The target is the bacterial ribonuclease VapC, a member of a family of RNA-cleaving toxins from toxin-antitoxin systems.

Target sequence: MSEILVDTCVWIDFFAGRPLPRLEEALQEGRVRLSPVVAAELLSGARTGAEQKKLRAFLLELETPEFGIGHWFEVGALRQKLMKRGLQVSTPDAHVAQAALDGGGSLYSFDKIFQKMAAWIPLKIIV

The starting design is a 94-residue minibinder: MDIFSVFMRLFRLFLRRASRNREHKEDLRELYREMEEILEEEAESDDDFEENIRRLRERFKSIIDRFSYLGDYVDLIQFLFEILIKSLEYEERQ

Structure prediction before any mutation:
Amino acid sequence: MSEILVDTCVWIDFFAGRPLPRLEEALQEGRVRLSPVVAAELLSGARTGAEQKKLRAFLLELETPEFGIGHWFEVGALRQKLMKRGLQVSTPDAHVAQAALDGGGSLYSFDKIFQKMAAWIPLKIIV
Amino acid sequence: MDIFSVFMRLFRLFLRRASRNREHKEDLRELYREMEEILEEEAESDDDFEENIRRLRERFKSIIDRFSYLGDYVDLIQFLFEILIKSLEYEERQ
Repeated sequence: MSEILVDTCVWIDFFAGRPLPRLEEALQEGRVRLSPVVAAELLSGARTGAEQKKLRAFLLELETPEFGIGHWFEVGALRQKLMKRGLQVSTPDAHVAQAALDGGGSLYSFDKIFQKMAAWIPLKIIV
Repeated sequence: MDIFSVFMRLFRLFLRRASRNREHKEDLRELYREMEEILEEEAESDDDFEENIRRLRERFKSIIDRFSYLGDYVDLIQFLFEILIKSLEYEERQ
């Protein structure tokens, strides 16, 4: 059972009511992982304090891997590697990709940048 | 309806995680049972969509008010309920 890191755009669609069977199954199997960066992006989208409070309660039930300074060294190295291949990726996107790699390589995202990254790193993109 | 099944599976998942604390375990079981009854009845309803949604909101609010002493766990349940409503609205628009 491989872990799946779930990107912000997928969560937004899920909260909006779009049926996402792959996410639903991963939640039930305990395979979903939440990045602190994704959590921050989701919380920044809450329109009221009440909305933020409820969203926070949901996010706290998800498993969040720990990220020490070593992870961020790897994120920097990944950005450098991809830049040498002509890909300009943001630090948040590189973090999401690296976090997914650390957890077995599966990432759920609609963002095409990750498909471009997958040409150079063993990232499995779920859409 | 698969949407009601999805909601019940998510609720059961988060109930199991919360009950690891042992605090409020019996209250959470009662809450789950009442939610299950409501969802099963609404899944069998032959009323139109707007009436089903209105009634679901009313019954859910009644449950939430009765269990409001559960604090932050009520916030979690409200969030899951909001996802359920959004899912039902999404399917109606399809």

The site on the target includes the hydrophobic residues F14, F15, L27, L55 and F58, the charged residues E24, K53, K54 and E61, and a loop running from G17 to P19. The binder meets it with helices 1 and 4. All structures and effects described here come from computation, and none has been confirmed by experiment. Each round makes substitutions in the working design, the best binder sequence so far.

## Round 1: position 86

K86->N replaces a helix 4 lysine that rests against target A16. The substitution is predicted to boost affinity and is carried forward.

The asparagine keeps that contact and adds a hydrogen bond to the backbone of target F15. Its short amide probably reaches the backbone with less cost in flexibility than a long lysine would pay.

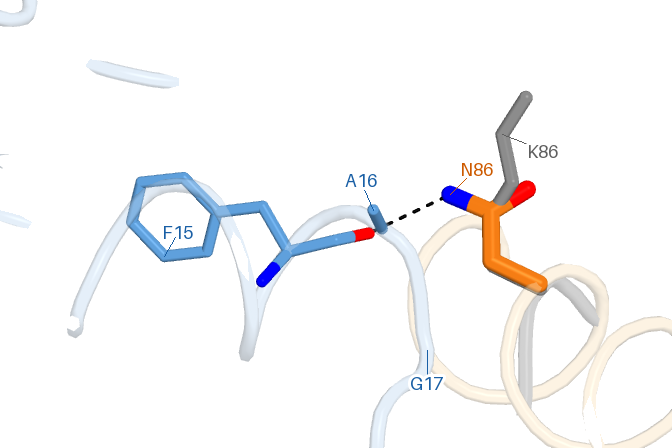
K86->N beside target F15, A16 and G17, with the old side chain gray, the new one orange and the target's residues blue. Only one of the repeated predictions is pictured each time, with dashes for its possible hydrogen bonds; only those that persist from model to model count as bonds in the text.

## Round 2: positions 79 and 90

F79->K and Y90->H change two aromatics on helix 4. Binder F79 nestles among target F15, K54, L55 and F58, while Y90 lies along the target's G17 to P19 loop. Set against the working design, this variant is predicted to be a far weaker binder.

No reliable bound arrangement emerges. A lysine in a hydrophobic pocket beside target K54 is a plausible cause, though the histidine may contribute.

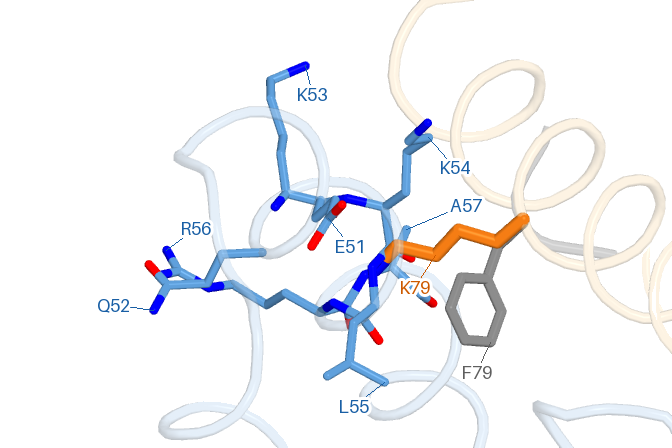
F79->K near target K53, K54 and L55, with the variant laid onto the earlier design's pose.

## Round 3: positions 79, 87 and 90

F79->H alters the same pocket residue, S87->N replaces a serine touching target G17, and Y90->F removes the hydroxyl from the ring on the loop. Predicted binding drops sharply.

The model again cannot place the binder with confidence. Histidine is smaller and more polar than phenylalanine and may fill the pocket poorly, but the three effects cannot be separated.

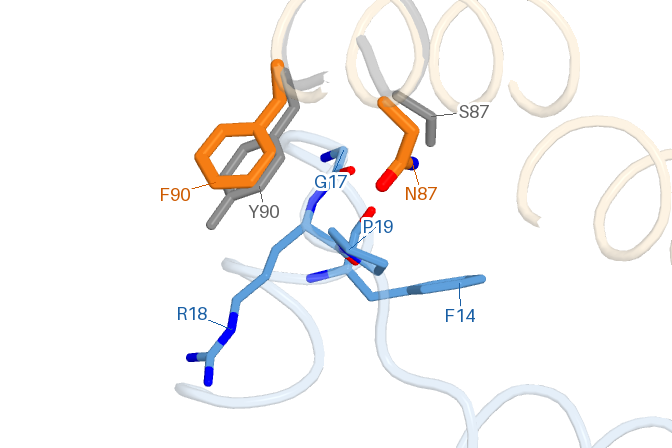
Y90->F and S87->N near target G17, R18 and P19, with the variant overlaid on the earlier pose.

## Round 4: positions 79, 80 and 83

F79->W, L80->F and I83->D reshape the hydrophobic face of helix 4, where binder F79 fills its pocket, L80 touches target F58 and I83 touches target F15. In terms of modelled binding, this is a large step backward.

The resulting complex is too uncertain to read contacts from. Larger rings may crowd the interface, and aspartate would be costly to bury against a phenylalanine.

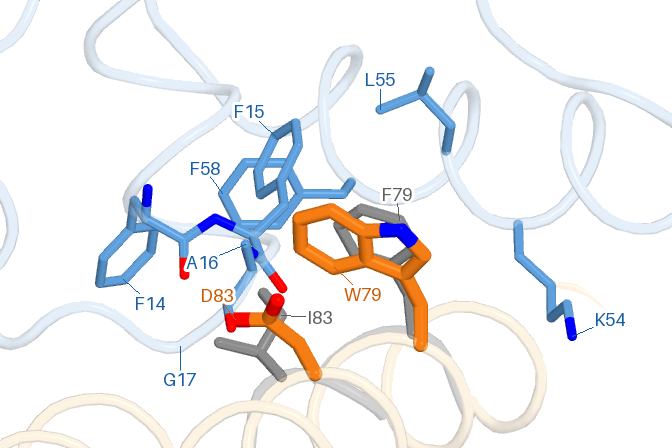
F79->W and I83->D near target F15, L55 and F58, with the variant overlaid on the earlier pose.

## Round 5: positions 80 and 86

L80->Q makes the leucine against target F58 polar, and N86->Q lengthens the amide bonded to the backbone of target F15. The model suggests that affinity ends up far lower than before.

Binder Q80 has no lasting hold on the target, and Q86 touches target A16 without the hydrogen bond. Binder F14 also loses target L62. Giving up both hydrophobic packing and a well-placed bond probably explains the fall.

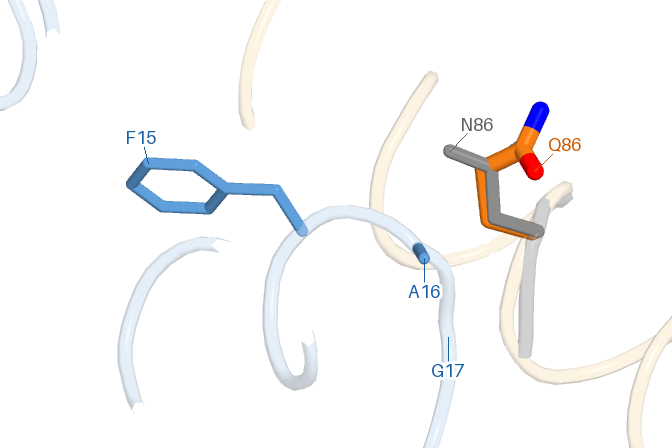
N86->Q beside target F15, A16 and G17.

## Round 6: positions 10, 76 and 90

L10->P changes a helix 1 residue that grazes target F14, L27 and Q28. L76->I changes one touching target A57, F58 and E61, and Y90->W enlarges the ring on the loop. Together they compromise predicted affinity.

The tryptophan keeps the loop contacts, but P10 loses its contacts and I76 misses target F58. Binder F14 loses target F58 and L62, although R9 gains a hydrogen bond to target Q28. Proline lacks the backbone NH that a helix needs and may distort helix 1.

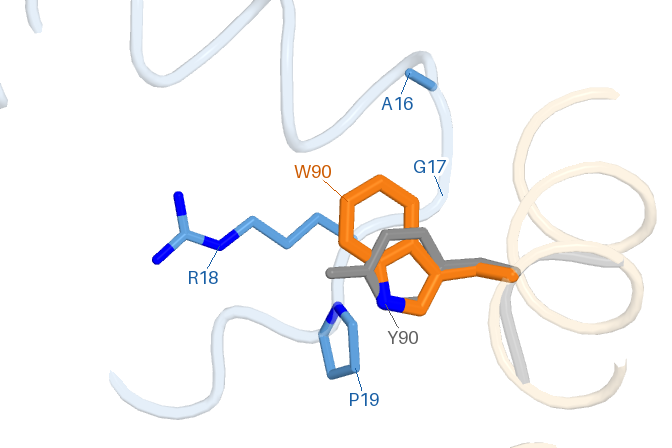
Y90->W against target G17, R18 and P19.

## Round 7: positions 13 and 79

L13->M replaces a helix 1 leucine beside target Q28, and F79->A removes the ring from the pocket. The variant is computed to be a weaker binder than the working design.

Methionine keeps the Q28 contact, but alanine reaches only target K54. Binder I83 picks up target F58, while D75 loses its salt bridge to target K53 and its contact with K54. The emptied pocket is the likeliest cause.

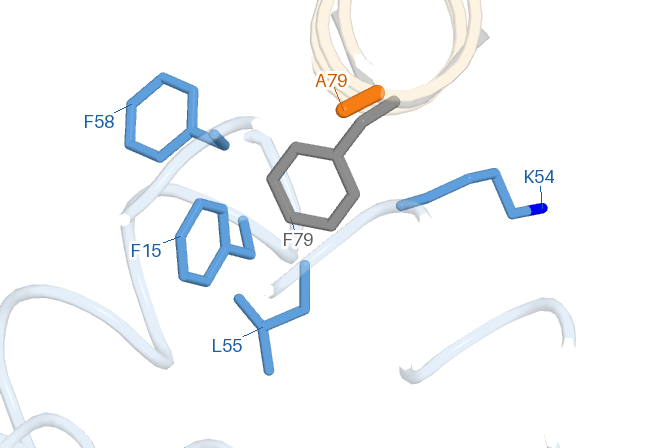
F79->A among target F15, K54, L55 and F58.

## Round 8: positions 10, 78 and 90

L10->I alters the light contact with target F14, L27 and Q28. Q78->N shortens a side chain against target K54, and Y90->F changes the ring on the loop. Modelled binding drops.

Binder N78 and F90 keep the same partners, and I10 still brushes target F14 and Q28. These small differences do not explain the loss.

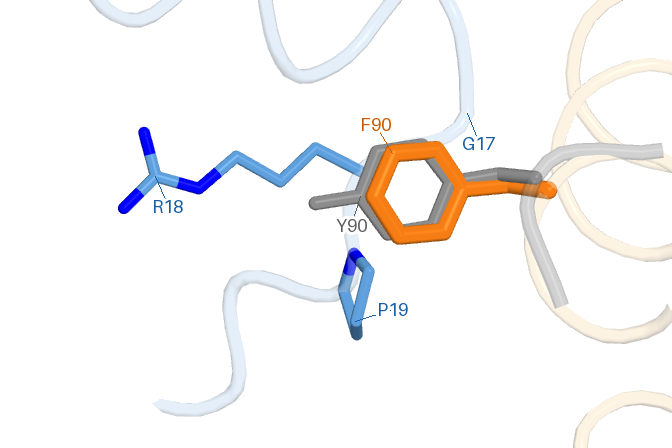
Y90->F against target G17, R18 and P19.

## Round 9: positions 18 and 87

A18->H enlarges a helix 1 residue that just reaches target E61, and S87->L replaces the serine at target G17. For predicted binding, the pair is a major setback.

The histidine forms a hydrogen bond to target E61 and the leucine adds target P19, while binder F14 loses target L62. The added bulk may shift the helices, but the contacts do not account for so large a drop.

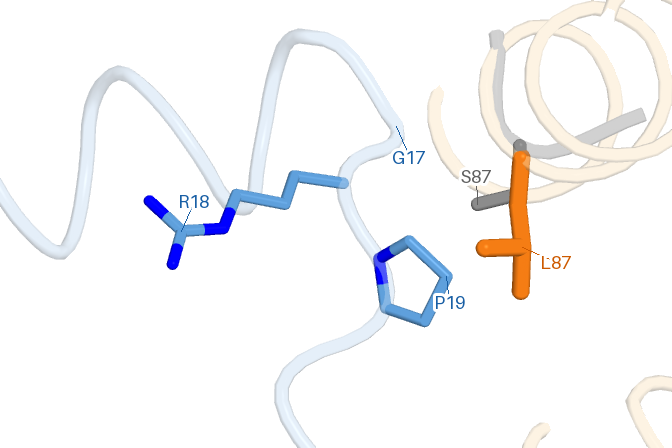
S87->L beside target G17, R18 and P19.

## Round 10: positions 17, 80 and 83

R17->E reverses the charge of a helix 1 residue bonded to the backbone of target E61. L80->D and I83->L change the residues touching target F58 and F15. The model puts affinity far lower than before.

It finds no dependable binding geometry. Glutamate could be repelled by target E61 and E63, and aspartate is a poor partner for the F58 ring.

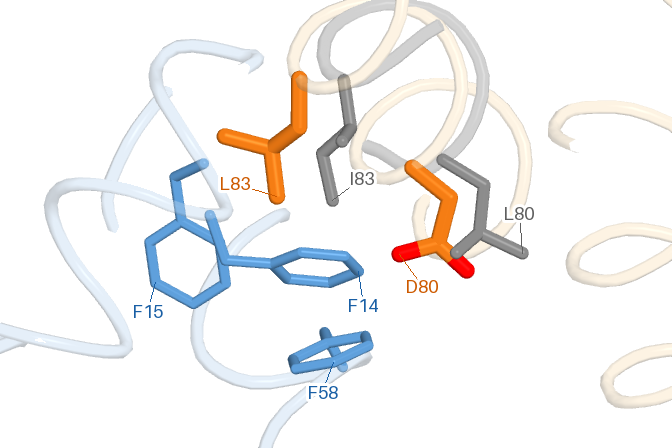
I83->L and L80->D near target F14, F15 and F58, with the variant overlaid on the earlier pose.

## Round 11: positions 17 and 82

R17->K keeps the positive charge near the backbone of target E61, while E82->N removes an acid paired with target K54. The substitutions leave predicted affinity about intact and are not carried forward.

Lysine preserves the backbone hydrogen bond and also leans on E61, whereas asparagine only skims K54. The lost salt bridge may be worth little, or the lysine may offset it.

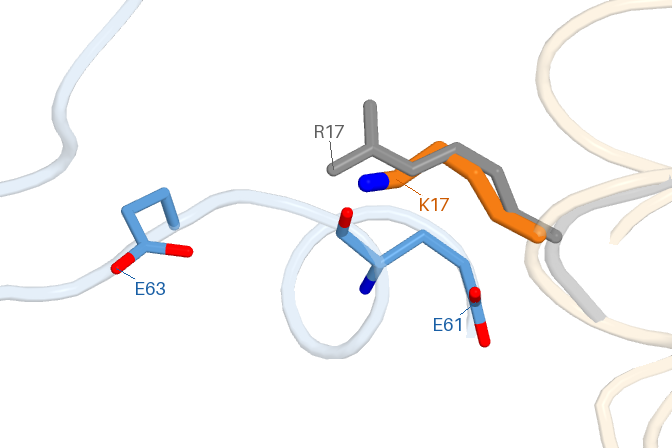
R17->K beside target E61 and E63.

## Round 12: positions 5, 10 and 75

S5->E changes a helix 1 residue with no regular target partner. L10->R replaces the leucine grazing target F14, L27 and Q28, and D75->Y replaces the aspartate that touches target K54 and pairs with K53. The variant is predicted to bind about as well as the working design, which stays unchanged.

Binder E5 remains out of contact. R10 touches target F14 and forms a salt bridge with target E24, which binder V6 no longer reaches. Y75 rests against both lysines without a salt bridge, and binder R12 bonds to the backbone of target Q28. Gains and losses seem to cancel.

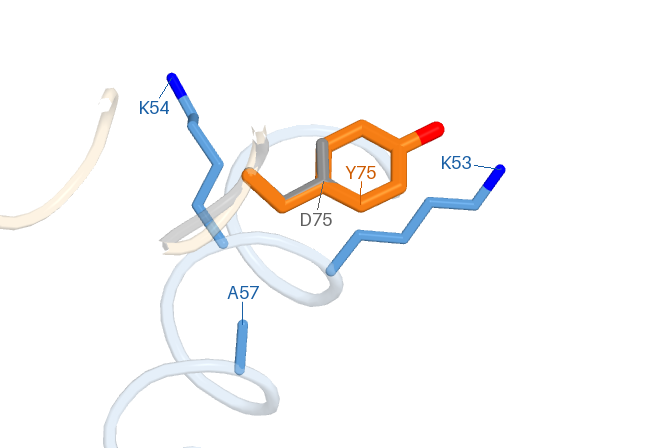
D75->Y beside target K53, K54 and A57.

## Round 13: positions 1 and 13

M1->Q changes the binder's first residue, which has no stable target contact, and L13->H replaces the leucine against target Q28. Predicted binding rises, and both substitutions join the working design.

The histidine keeps the contact and adds hydrogen bonds to the backbone of target L27 and Q28. Binder R9 and L10 also gain contacts with Q28. Since Q1 stays off the interface, the histidine is the likelier contributor, though it is not tested alone.

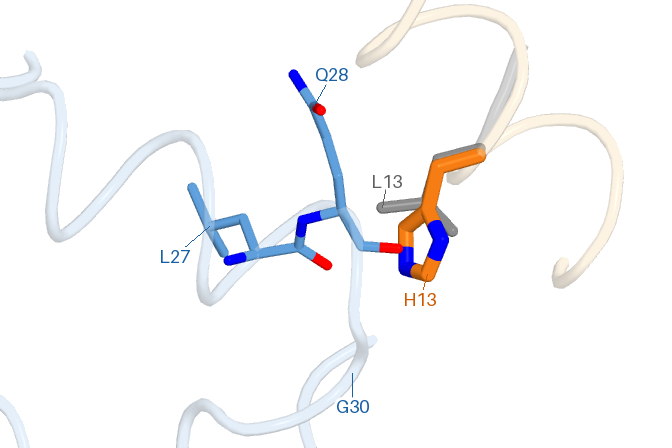
L13->H beside target L27, Q28 and G30.

## Round 14: positions 75, 78 and 87

D75->Y replaces the salt bridge partner of target K53, Q78->E puts an acid beside target K54, and S87->R extends the serine at target G17. In terms of computed binding, this is neither a clear gain nor a clear loss, and the working design stands.

The arginine bonds to the backbone of target G17, touches P19 and forms a salt bridge with E24. Binder F14 gains target L27. Y75 and E78 touch their lysines without salt bridges, so losing the pairing with K53 may offset the gains.

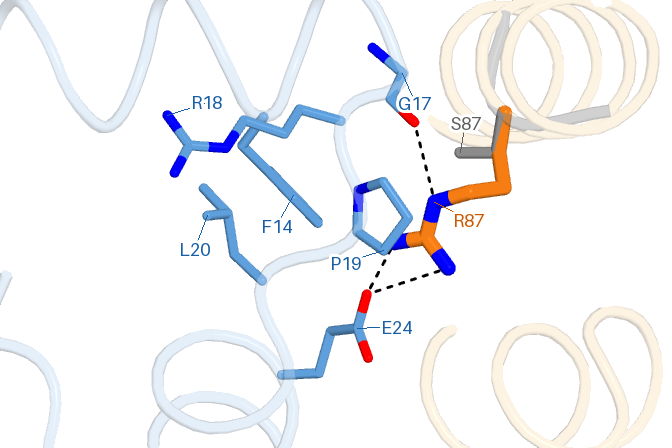
S87->R near target G17, P19 and E24.

## Round 15: positions 6 and 18

V6->I enlarges a helix 1 residue against target E24, and A18->H replaces the alanine at the edge of target E61. The model suggests lower affinity than before.

Isoleucine keeps its contact. As in round 9, the histidine bonds to E61 while binder F14 loses target L62. The repetition hints that histidine fits poorly here, despite its hydrogen bond.

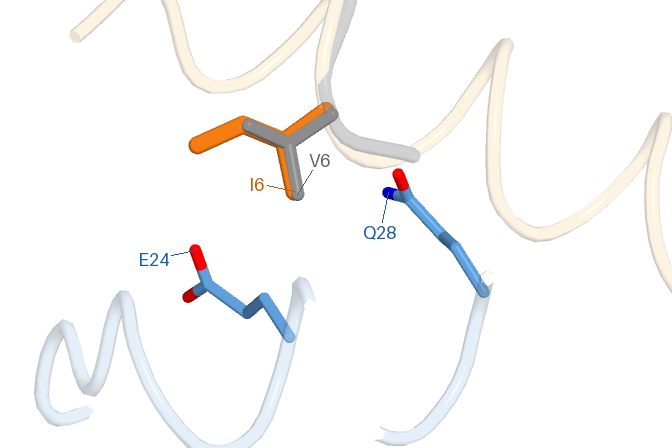
V6->I beside target E24 and Q28.

## Round 16: positions 10, 14 and 87

L10->I changes a residue now touching target L27 and Q28. F14->L shrinks the binder ring against target F58, E61 and L62, and S87->R again lengthens the serine at target G17. The set boosts predicted affinity and is carried forward.

Binder I10 meets target E24 and L27, L14 keeps only F58, and R87 touches G17 and P19 and pairs with E24. Binder A18 gains a hydrogen bond from its backbone to target E61, which L76 no longer touches. H13 loses its backbone bonds but reaches target G30. The smaller leucine may let helix 1 settle differently, though no substitution can be credited alone.

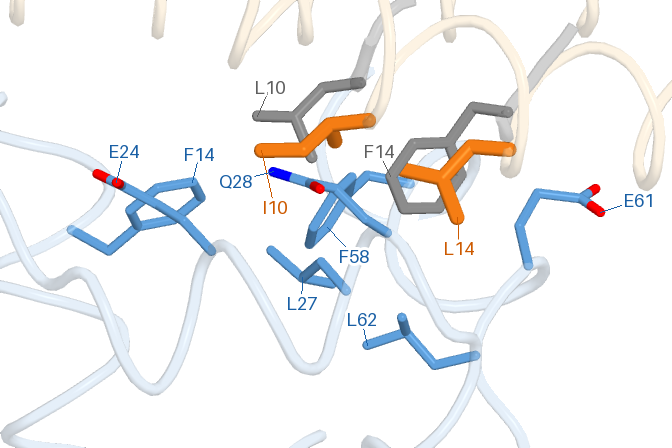
L10->I and F14->L near target E24, L27, F58 and E61.

## Round 17: positions 17, 75 and 87

R17->K replaces an arginine that bonds to the backbone of target E61 and now pairs with E63. D75->F and R87->Q remove the salt bridge partners of target K53 and E24. Against the working design, this variant is expected to be a far weaker binder.

Binder K17 keeps both interactions, F75 lies against target K53 and K54, and Q87 keeps the loop contacts with only a hydrogen bond to E24. Losing both charge pairs at once is the probable cause.

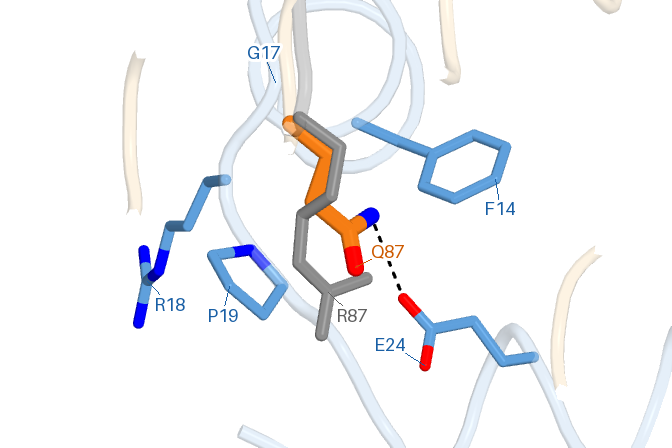
R87->Q near target G17, P19 and E24.

## Round 18: position 83

I83->V trims a carbon from the residue touching target F14 and F15. Predicted binding drops.

Valine reaches the same rings but probably fills the space less snugly. Because the substitution stands alone, the loss belongs to this position.

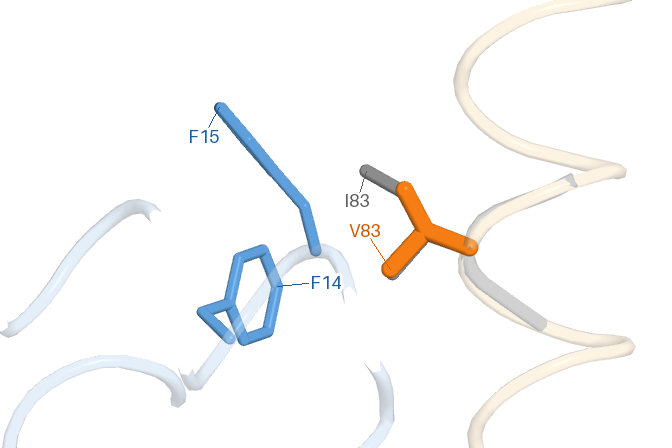
I83->V against target F14 and F15.

## Round 19: position 6

V6->A shrinks the residue resting on target E24. For modelled binding, it is a step backward.

The E24 contact disappears, and binder E82 loses its packing against target K54. A new hydrogen bond from the alanine's backbone to target Q28 apparently does not make up for the lost surface.

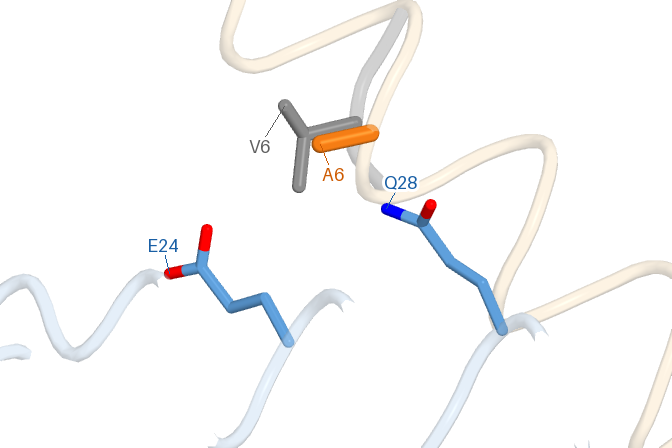
V6->A beside target E24 and Q28.

## What the target wants

The best design comes from round 16 and carries M1->Q, L10->I, L13->H, F14->L, K86->N and S87->R. Its interface is modelled with confidence, and it is predicted to bind far better than the starting design.

Final sequence: QDIFSVFMRIFRHLLRRASRNREHKEDLRELYREMEEILEEEAESDDDFEENIRRLRERFKSIIDRFSYLGDYVDLIQFLFEILINRLEYEERQ

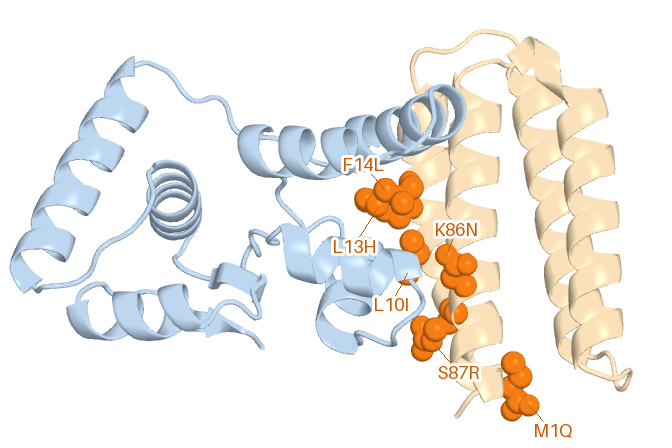
The final complex, with the target pale blue, the binder pale orange and side chains that differ from the start as orange spheres.

The predictions favor a closely fitted hydrophobic center on helix 4, with binder F79 in the pocket of target F15, L55 and F58, L76 and L80 against target F58, and I83 against target F14 and F15. Every variant altering position 79 or 80 fares worse, although always alongside other substitutions, and even valine falls short at 83.

Around that center, they favor asparagine at 86 for the target backbone, with tyrosine retained at 90 along the loop. Complementary charges line the rim: binder R87 with target E24, R17 with E63, D75 with K53 and E82 with K54. Variants that give up or move an individual pair can stay level, but the one removing the pairs at both 75 and 87 falls sharply.

On helix 1, the favored combination is V6, I10 and L14 for packing, H13 beside target Q28, and a small A18. The predictions argue against charged or polar side chains in the hydrophobic center, proline within helix 1, an acid at 17 and histidine at 18.